The target was a helix-turn-helix transcriptional regulator from Slackia.

Target sequence: MLTTYQTSCERWNMSEIADKIRERRKNLGLSQEGLAERLHVSRQTISSWENGKSAIKLENAKPLSDELKIPLDEF

Starting antibody Fv, numbered sequentially along each chain: VH: QVQLVQSGAEVKKPGASVKVSCKASGYTFTTGSIHWVRQAPGQGLEWMGNILVGNGNTNYAEKFKNRVTMTRDTSISTAYMELSRLRSDDTAVYYCARLNSARKLDYWGQGTLVTVSS VL: DIVMTQSPLSLPVTPGEPASISCRSSQNLLDDDGNTYLEWYLQKPGQSPQLLIYKVSNRFSGVPDRFSGSGSGTDFTLKISRVEAEDVGVYYCFQNYDQPKTFGQGTKVEIK

Modelled complex:
């Protein structure tokens, strides 16, 4: 029951999107570097997003939404 | 029967540019990436960069970032690598290779010798 | 940049005998998808490189079973159980884990 429990909106939102990015990437069979190439970012950037360590800038939210099929309003 | 066929050998003077082509056949060109690797005479392999064929996004090794441009024309299944401001140490065989969805460089072009001499 | 270091750089061999090539990476190549992105290529004289092994130990289609790859972390090995004359050429390890993608220096295998 890992993904359905509600937490504070701020902390839960960063953790939820980070986990969703990692899950969707893995479901597509992509390594972190594979996704990084598609998005024209570094692998370290992907790792930072998936660990909840950095915010996702607007310029990256749309490509992420497109590649991972995550609704844009979740970013 | 995946095939990558490259353009022919070129001789260039320092300061010029060269554009090498890589025509793909036997697979859906837009589903992967094309990587460019060079090899100076008697030397090892050096990765230059890649292009994701579907969206045209490129990733360049820092060494070449200011001098290389990788493009593609999906209507004729062809990738291109252009290297500008050539110098003598750019003399090498230039290879294109396909990275498939399993992330391996499984098919390589025959190589294009570019000679830069004054 | 991830540095790939091969040894030996020159490997004279007698046909029928085993050969072993070492490759060390300057950092771990294991992604959190569980795969280690280490590959081996052979460039025969006058030819383009050809894929032998991917993800450490998987033989590419058509590669004879006398070729095997192993290793983990930062240390990897390519073995040829019984070298044949057609195996001469330069062997490269390659990391496909992070940019820039990098090759080892190459190991030239030749008949002595």
């Amino acid at each position: 029951m890992l993904t359905t429990y509600q937490t504070s909106c701020e902390r839960w939102n960063m953790s939820e999107i980070a986990d969703k990015i990692r899950e969707r990437r893995k479901n597509l069979g992509l390594s972190q570097e594979g996704l990084a190439e598609r998005l024209h970012v570094s692998r370290q950037t992907i790792s930072s997003w998936e660990n909840g360590k950095s915010a996702i800038k607007l310029e990256n939210a749309k490509p992420l939404s497109d590649e991972l099929k995550i609704p844009l309003d979740e970013f | 029967q995946v095939q990558l066929v490259q353009s022919g050998a070129e001789v260039k003077k320092p300061g010029a540019s060269v554009k090498v082509s890589c025509k793909a056949s036997g697979y859906t060109f837009t589903t992967g990436s094309i990587h460019w690797v060079r090899q100076a005479p008697g030397q090892g392999l050096e990765w230059m960069g890649n292009i994701l064929v579907g969206n045209g996004n490129t990733n360049y090794a820092e060494k070449f970032k200011n001098r290389v441009t990788m493009t593609r024309d999906t209507s004729i299944s062809t990738a291109y690598m252009e290297l500008s401001r050539l110098r003598s140490d750019d003399t090498a065989v230039y290879y294109c290779a396909r990275l498939n969805s399993a992330r391996k460089l499984d098919y390589w072009g025959q190589g294009t010798l570019v000679t830069v001499s004054s | 940049d991830i540095v790939m270091t091969q040894s030996p750089l020159s490997l004279p061999v007698t046909p029928g005998e085993p050969a072993s090539i070492s490759c060390r990476s300057s950092q771990n190549l294991l992604d959190d998808d569980g795969n280690t992105y280490l590959e081996w290529y052979l460039q025969k004289p006058g030819q383009s490189p050809q894929l032998l092994i991917y993800k450490v130990s998987n033989r590419f289609s058509g590669v004879p079973d006398r070729f095997s790859g192993s290793g983990s972390g930062t240390d990897f090995t390519l073995k040829i159980s019984r070298v044949e004359a057609e195996d001469v050429g330069v062997y490269y390890c390659f990391q496909n884990y992070d940019q820039p993608k990098t090759f080892g220096q190459g190991t030239k295998v030749e008949i002595k």

Every structure and binding change here was computed from modelled interfaces, and none was measured.

## Step 1: light Asp32→Asn

Light Asp32, in CDR-L1, formed salt bridges with the target's Arg22 and Arg25, although it also sat near the like-charged Glu50. Swapping it for asparagine sharply weakened predicted affinity, so the starting design stayed. The model could not place the mutant reliably. Asparagine keeps the shape but loses the charge, which this basic patch probably favored.

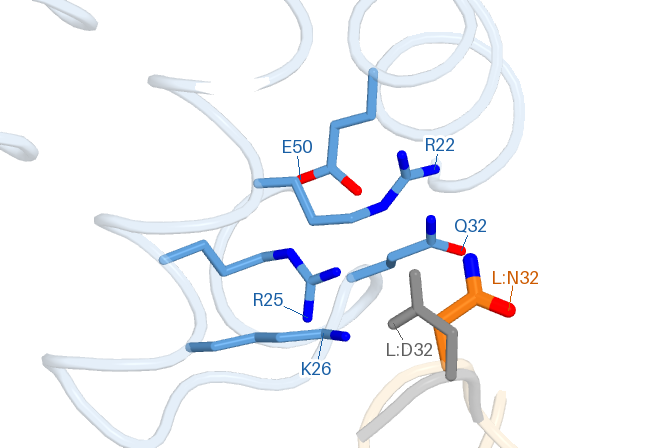
Light Asp32→Asn laid onto the earlier pose, with the old side chain gray, the new one orange, and target Arg22, Arg25, Lys26, Gln32 and Glu50 blue. Each close-up shows one of several predicted models, with close polar atoms joined by dashes; the text counts only contacts that most of the models share.

## Step 2: light Gln99→Arg

Over in CDR-L3, light Gln99 hydrogen-bonded to the target's Glu33. If the binder took on Gln99→Arg, the model said, engagement would be enhanced, and this became the best design so far. Arginine made a salt bridge with target Glu33, lay against Glu37 and hydrogen-bonded to the Val41 backbone. Heavy Asn50 also gained a hydrogen bond to target Glu37. A long, positive side chain plausibly suited that acidic helix face.

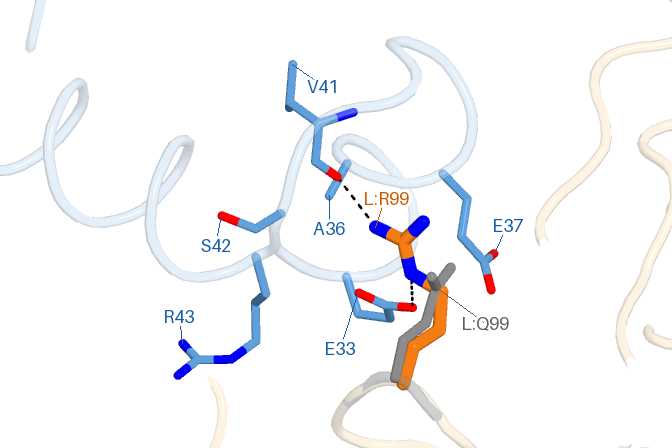
Light Gln99→Arg with target Glu33, Glu37 and Val41.

## Step 3: light Tyr97→Phe

Light Tyr97, in the same loop, rested against the target's Arg43 and hydrogen-bonded to it. With phenylalanine in place, the target was predicted to be engaged about as well as by the best design so far, and tyrosine stayed. The ring contact survived while the hydrogen bond vanished, suggesting that the hydroxyl added little.

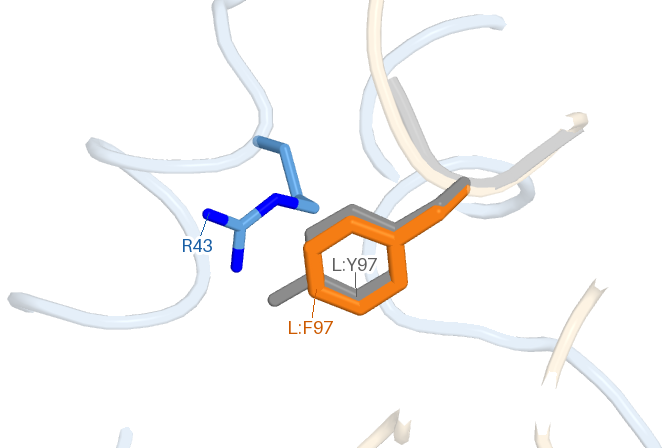
Light Tyr97→Phe with target Arg43.

## Step 4: light Asp31→Glu

Back in CDR-L1, light Asp31 paired with the target's Arg25, touched Ser31 and Gln32, and hydrogen-bonded to the Gln32 backbone. Honestly, the Asp31→Glu mutant looked like a big step backward in the prediction, and it was dropped. No trustworthy complex emerged. The charge was unchanged, so perhaps the extra methylene spoiled a close fit.

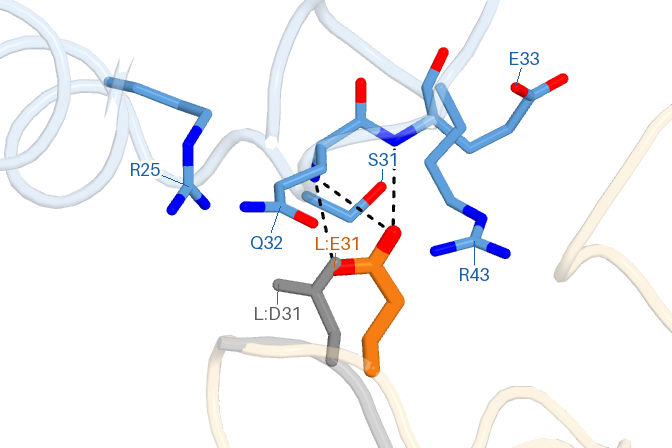
Light Asp31→Glu with target Arg25, Ser31 and Gln32.

## Step 5: light Tyr37→Phe/Tyr97→Trp/Lys101→Ile

Light Tyr37 lay against the target's Ser31, light Tyr97 met Arg43, and light Lys101 formed salt bridges with Glu33 and Glu37. The verdict on Tyr37→Phe/Tyr97→Trp/Lys101→Ile: a worse predicted binder, which was set aside.

Both new rings kept their neighbors, though tryptophan lacked the hydrogen bond, while isoleucine made no lasting contact. Light Asp31 also lost target Arg25. Removing the lysine's charge was a likely cost, but no mutation was isolated here.

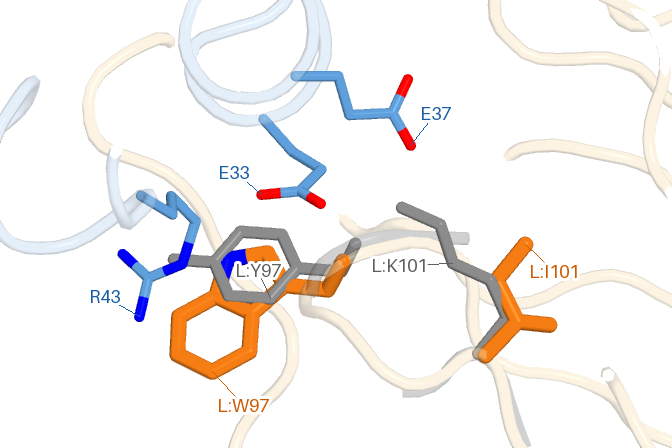
Light Tyr97→Trp/Lys101→Ile with target Glu33, Glu37 and Arg43.

## Step 6: heavy Asn55→Lys/light Asp32→Gly/light Tyr37→Leu

Heavy Asn55, in CDR-H2, only grazed the target's Arg38 and Glu67. Light Asp32 by now paired with target Arg22, Arg25 and Lys26, and light Tyr37 touched Ser31. Together, these mutations weakened predicted affinity and were not kept.

The lysine gained a salt bridge with target Glu67, and light Asp33 picked up Arg25. But glycine offered only a backbone hydrogen bond to target Gln32, leucine lost Ser31, and light Asp31 let go of Arg25. The CDR-L1 losses apparently outweighed the gains.

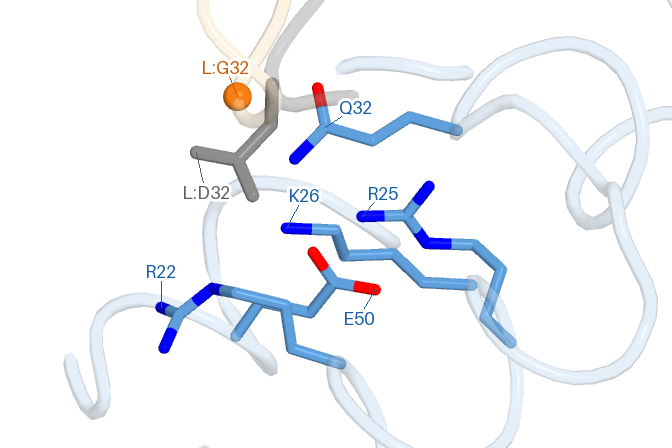
Light Asp32→Gly with target Arg22, Arg25, Lys26 and Gln32.

## Step 7: light Lys101→Pro

Light Lys101, in CDR-L3, bridged the target's Glu33 and Glu37. If the binder took on Lys101→Pro, its engagement was expected to be severely impaired, so lysine stayed. The model found no convincing arrangement for the complex. Proline removes the positive charge and constrains the backbone, and either could have mattered.

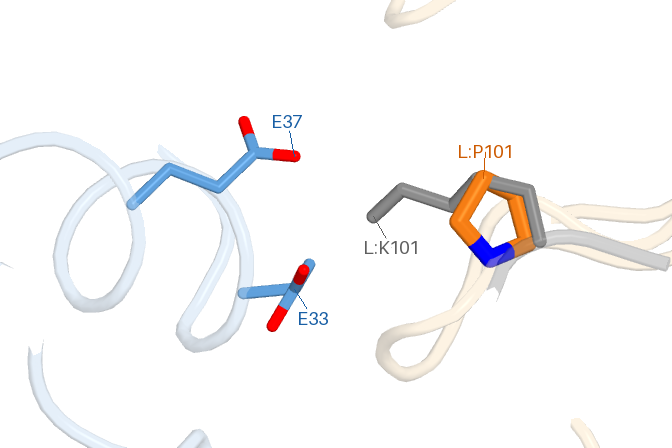
Light Lys101→Pro laid onto the earlier pose, with target Glu33 and Glu37.

## Step 8: heavy Asn59→Val/light Asp31→Asn/light Tyr37→His

Heavy Asn59, in CDR-H2, leaned on the target's Glu37, while light Asp31 held Arg25 and light Tyr37 met Ser31. With valine, asparagine and histidine in their places, modelled engagement was far worse than for the best design so far, and the set was discarded. The binding position was too uncertain to read contacts from, so I could not divide the blame.

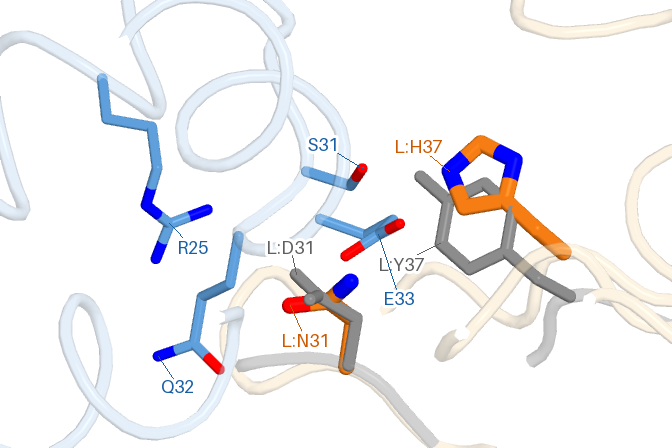
Light Asp31→Asn/Tyr37→His with target Arg25, Ser31, Gln32 and Glu33.

## Step 9: heavy Asn100→Glu

Heavy Asn100, in CDR-H3, had no persistent contact with the target. Honestly, the Asn100→Glu mutant looked like an improvement in the model, and it was carried forward alongside light Arg99. Glutamate made no lasting contact either, so the contacts did not explain the gain.

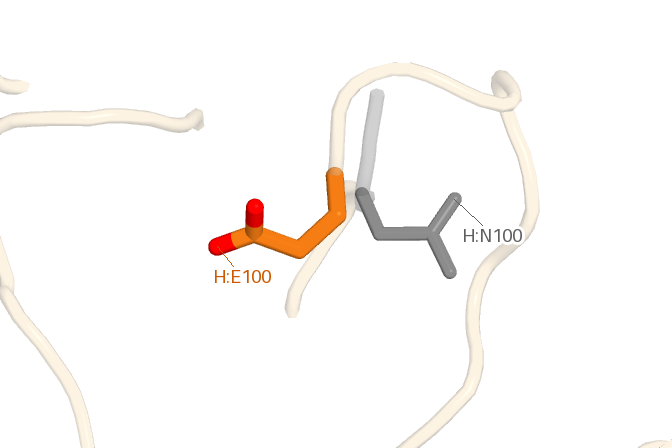
Heavy Asn100→Glu, with no target residue close enough to draw.

## Step 10: heavy Leu52→Phe/heavy Ser101→Asp/light Arg99→Trp

Heavy Leu52, in CDR-H2, sat against the target's Glu37 and Arg38, and heavy Ser101, in CDR-H3, made no regular contact. Light Arg99 held target Glu33 and the Val41 backbone. The result for this trio: a better predicted binder, and all three mutations were kept.

Phenylalanine lay against target Arg38, aspartate brushed Leu28 and Gly29, and tryptophan only skimmed Glu33. Heavy Asn55 and Asn59 gained hydrogen bonds to the target's Arg38 backbone and His40, respectively, while light Asp31 lost Arg25. An aromatic ring can sit well against arginine, and CDR-H2 may have settled better, but no single mutation could take the credit.

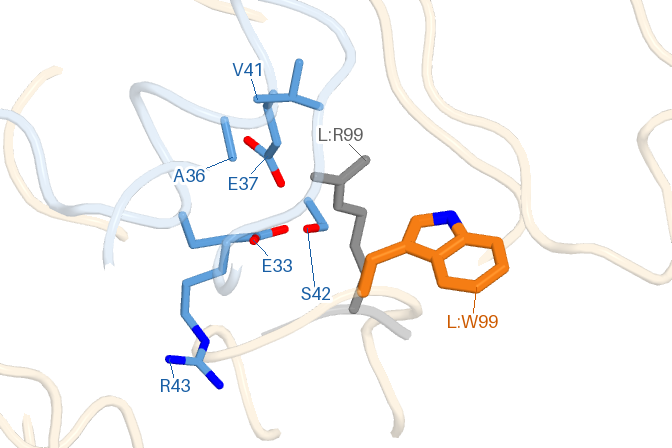
Light Arg99→Trp with target Glu33, Glu37 and Val41.

## Step 11: light Tyr97→Phe

In this new background, light Tyr97 still touched and hydrogen-bonded to the target's Arg43. Changing it to phenylalanine left predicted affinity about as it was, and tyrosine was retained. Once again the ring stayed against the arginine, and the hydrogen bond seemed dispensable.

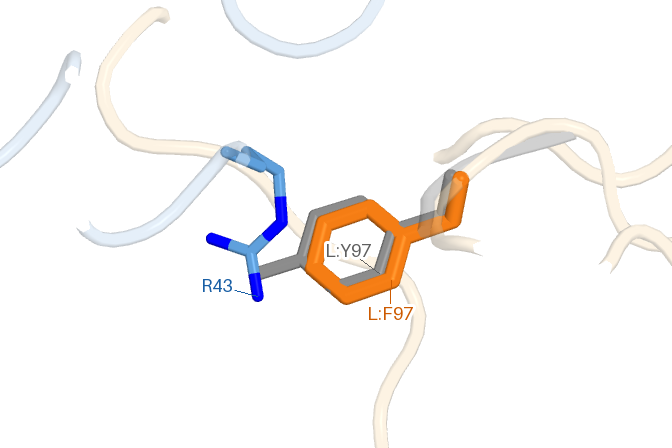
Light Tyr97→Phe beside target Arg43.

## Step 12: light Tyr37→Met

Light Tyr37, in CDR-L1, rested on Ser31 in a loop of the target. If the binder took on Tyr37→Met, engagement was predicted to suffer, so the mutation was dropped. Methionine hardly reached that serine, and heavy Arg103 and light Lys101 lost their close packing with target Glu33. The rigid ring may have supported its neighbors in a way that a flexible chain could not.

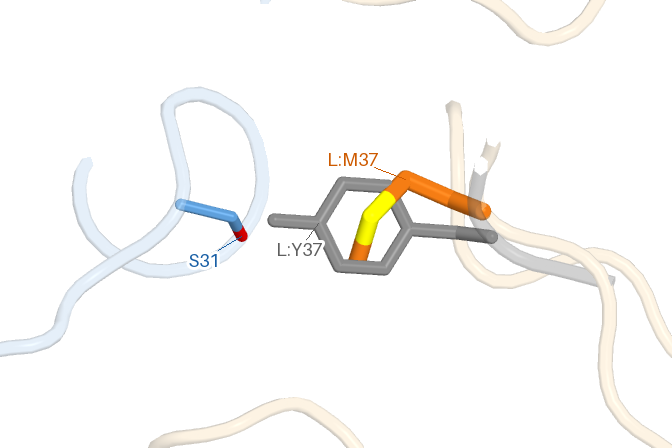
Light Tyr37→Met with target Ser31.

## Step 13: light Tyr37→Leu

The same tyrosine, still against the target's Ser31, next became leucine. With Tyr37→Leu in place, the target was engaged far worse in the model than by the best design so far, which stood. Leucine merely brushed target Glu33, the binder shifted, and heavy Arg103 lost its salt bridge with Glu37. Hydrophobicity alone seemed insufficient at a position that probably needed the ring's reach and flat shape.

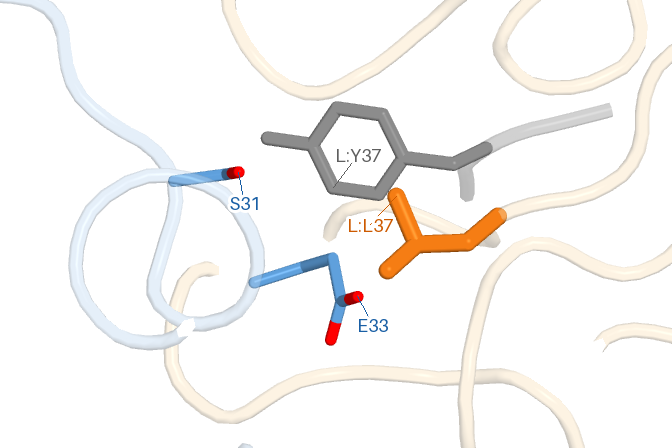
Light Tyr37→Leu with target Ser31 and Glu33.

## Step 14: heavy Asn57→Lys/light Tyr97→Phe/light Trp99→Arg

Heavy Asn57, in CDR-H2, hydrogen-bonded to the backbone of the target's Arg38. Light Tyr97 met target Arg43, and light Trp99 grazed Glu33. Honestly, this triple mutant looked like a step backward in the prediction, and it was not adopted.

Arginine recovered its salt bridge with target Glu33 and phenylalanine stayed against Arg43, but lysine lost the backbone hydrogen bond. Heavy Arg103 also slipped off target Ser31 and Glu33. Since Tyr97→Phe alone was neutral and arginine had helped earlier, I suspected the lysine, though it was never tested alone.

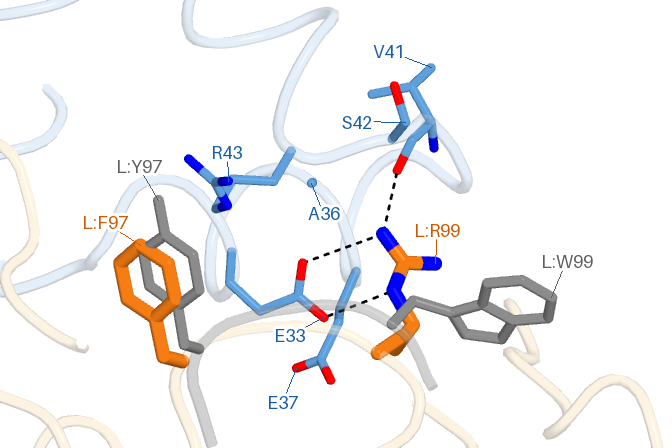
Light Trp99→Arg/Tyr97→Phe with target Glu33, Glu37, Val41 and Arg43.

## Step 15: heavy Asn50→Glu/heavy Thr58→Asp/light Lys101→Asn

In CDR-H2, heavy Asn50 hydrogen-bonded to the target's Glu37, and the backbone of heavy Thr58 bonded to His40. Light Lys101 paired with target Glu33 and Glu37. The outcome for this set: a far worse predicted binder, and it was discarded.

The antibody adopted a different pose, with glutamate grazing target Ser42, aspartate out of steady contact and asparagine bonding to Gln44. Adding acids while removing a base probably made the original acidic site unfavorable.

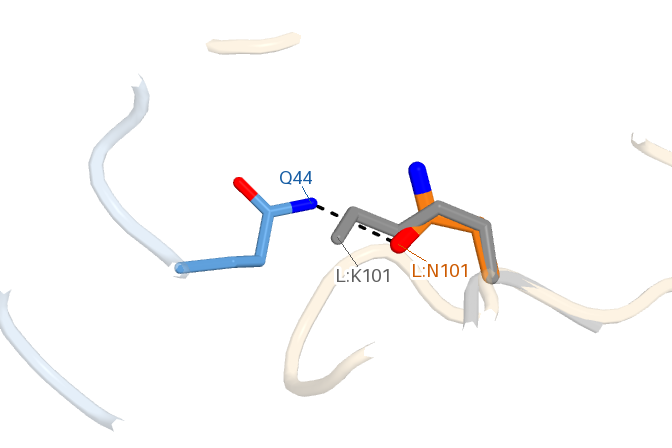
Light Lys101→Asn with target Gln44, the old binder laid onto the new pose.

## Step 16: heavy Arg103→Leu

Heavy Arg103, in CDR-H3, lay along the target's Ser31 and Glu33 and formed a salt bridge with Glu37. Replacing it with leucine greatly weakened predicted affinity, so arginine stayed. The model gave no dependable placement. Leucine has neither the charge nor the reach that this site appeared to reward.

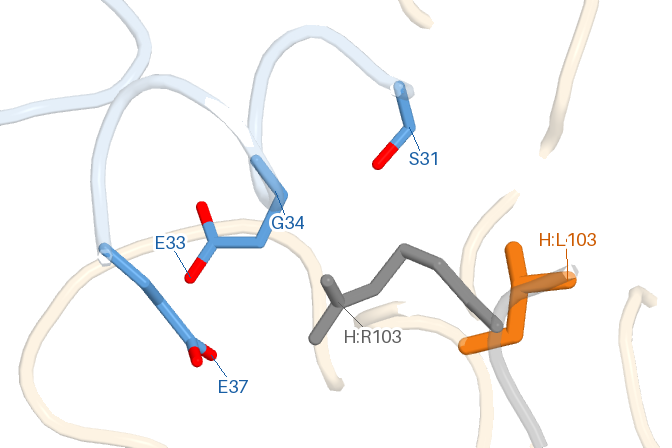
Heavy Arg103→Leu with target Ser31, Glu33 and Glu37.

## The final design

The overall best came from step 10 and differed from the start by heavy Leu52→Phe/Asn100→Glu/Ser101→Asp and light Gln99→Trp. It was predicted to bind far better than the starting design, with moderate confidence in the interface.

Final sequence: VH: QVQLVQSGAEVKKPGASVKVSCKASGYTFTTGSIHWVRQAPGQGLEWMGNIFVGNGNTNYAEKFKNRVTMTRDTSISTAYMELSRLRSDDTAVYYCARLEDARKLDYWGQGTLVTVSS VL: DIVMTQSPLSLPVTPGEPASISCRSSQNLLDDDGNTYLEWYLQKPGQSPQLLIYKVSNRFSGVPDRFSGSGSGTDFTLKISRVEAEDVGVYYCFQNYDWPKTFGQGTKVEIK

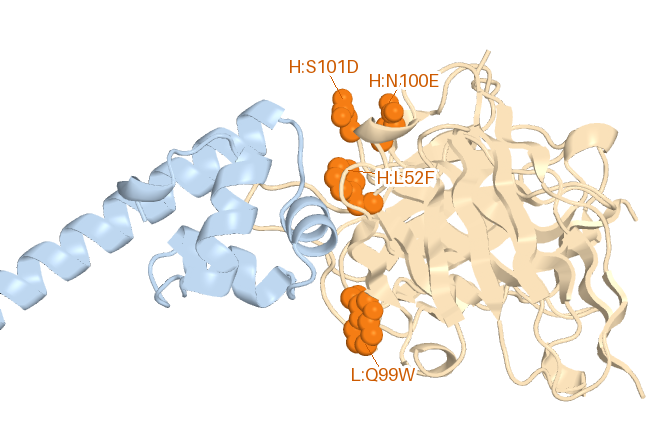
The final complex, with the target pale blue, the binder pale orange and side chains that differ from the start as orange spheres.

So what did this target want? The predictions favored long, positive side chains at heavy 103 and light 101, facing the target's Glu33 and Glu37. They favored aspartates in CDR-L1, toward the basic patch around target Arg25. In the final model, light Asp33 held that arginine, while light Asp32 hydrogen-bonded to target Gln32, Ser47 and Asn51.

They also favored rings: tyrosine at light 37 against target Ser31, and tyrosine or phenylalanine at light 97 against Arg43, which light Asp98 held by a salt bridge. Heavy Asn50, Asn55, Asn57, Thr58 and Asn59 supplied hydrogen bonds along target Glu37, Arg38 and His40. Heavy Phe52, heavy Asp101 and light Trp99 were supported only as a group, and the benefit of heavy Glu100 remained unexplained.

The predictions argued against removing the positive charges facing the acidic helix, adding acids there, lengthening light Asp31, neutralizing light Asp32, or trading the ring of light Tyr37 for an aliphatic side chain.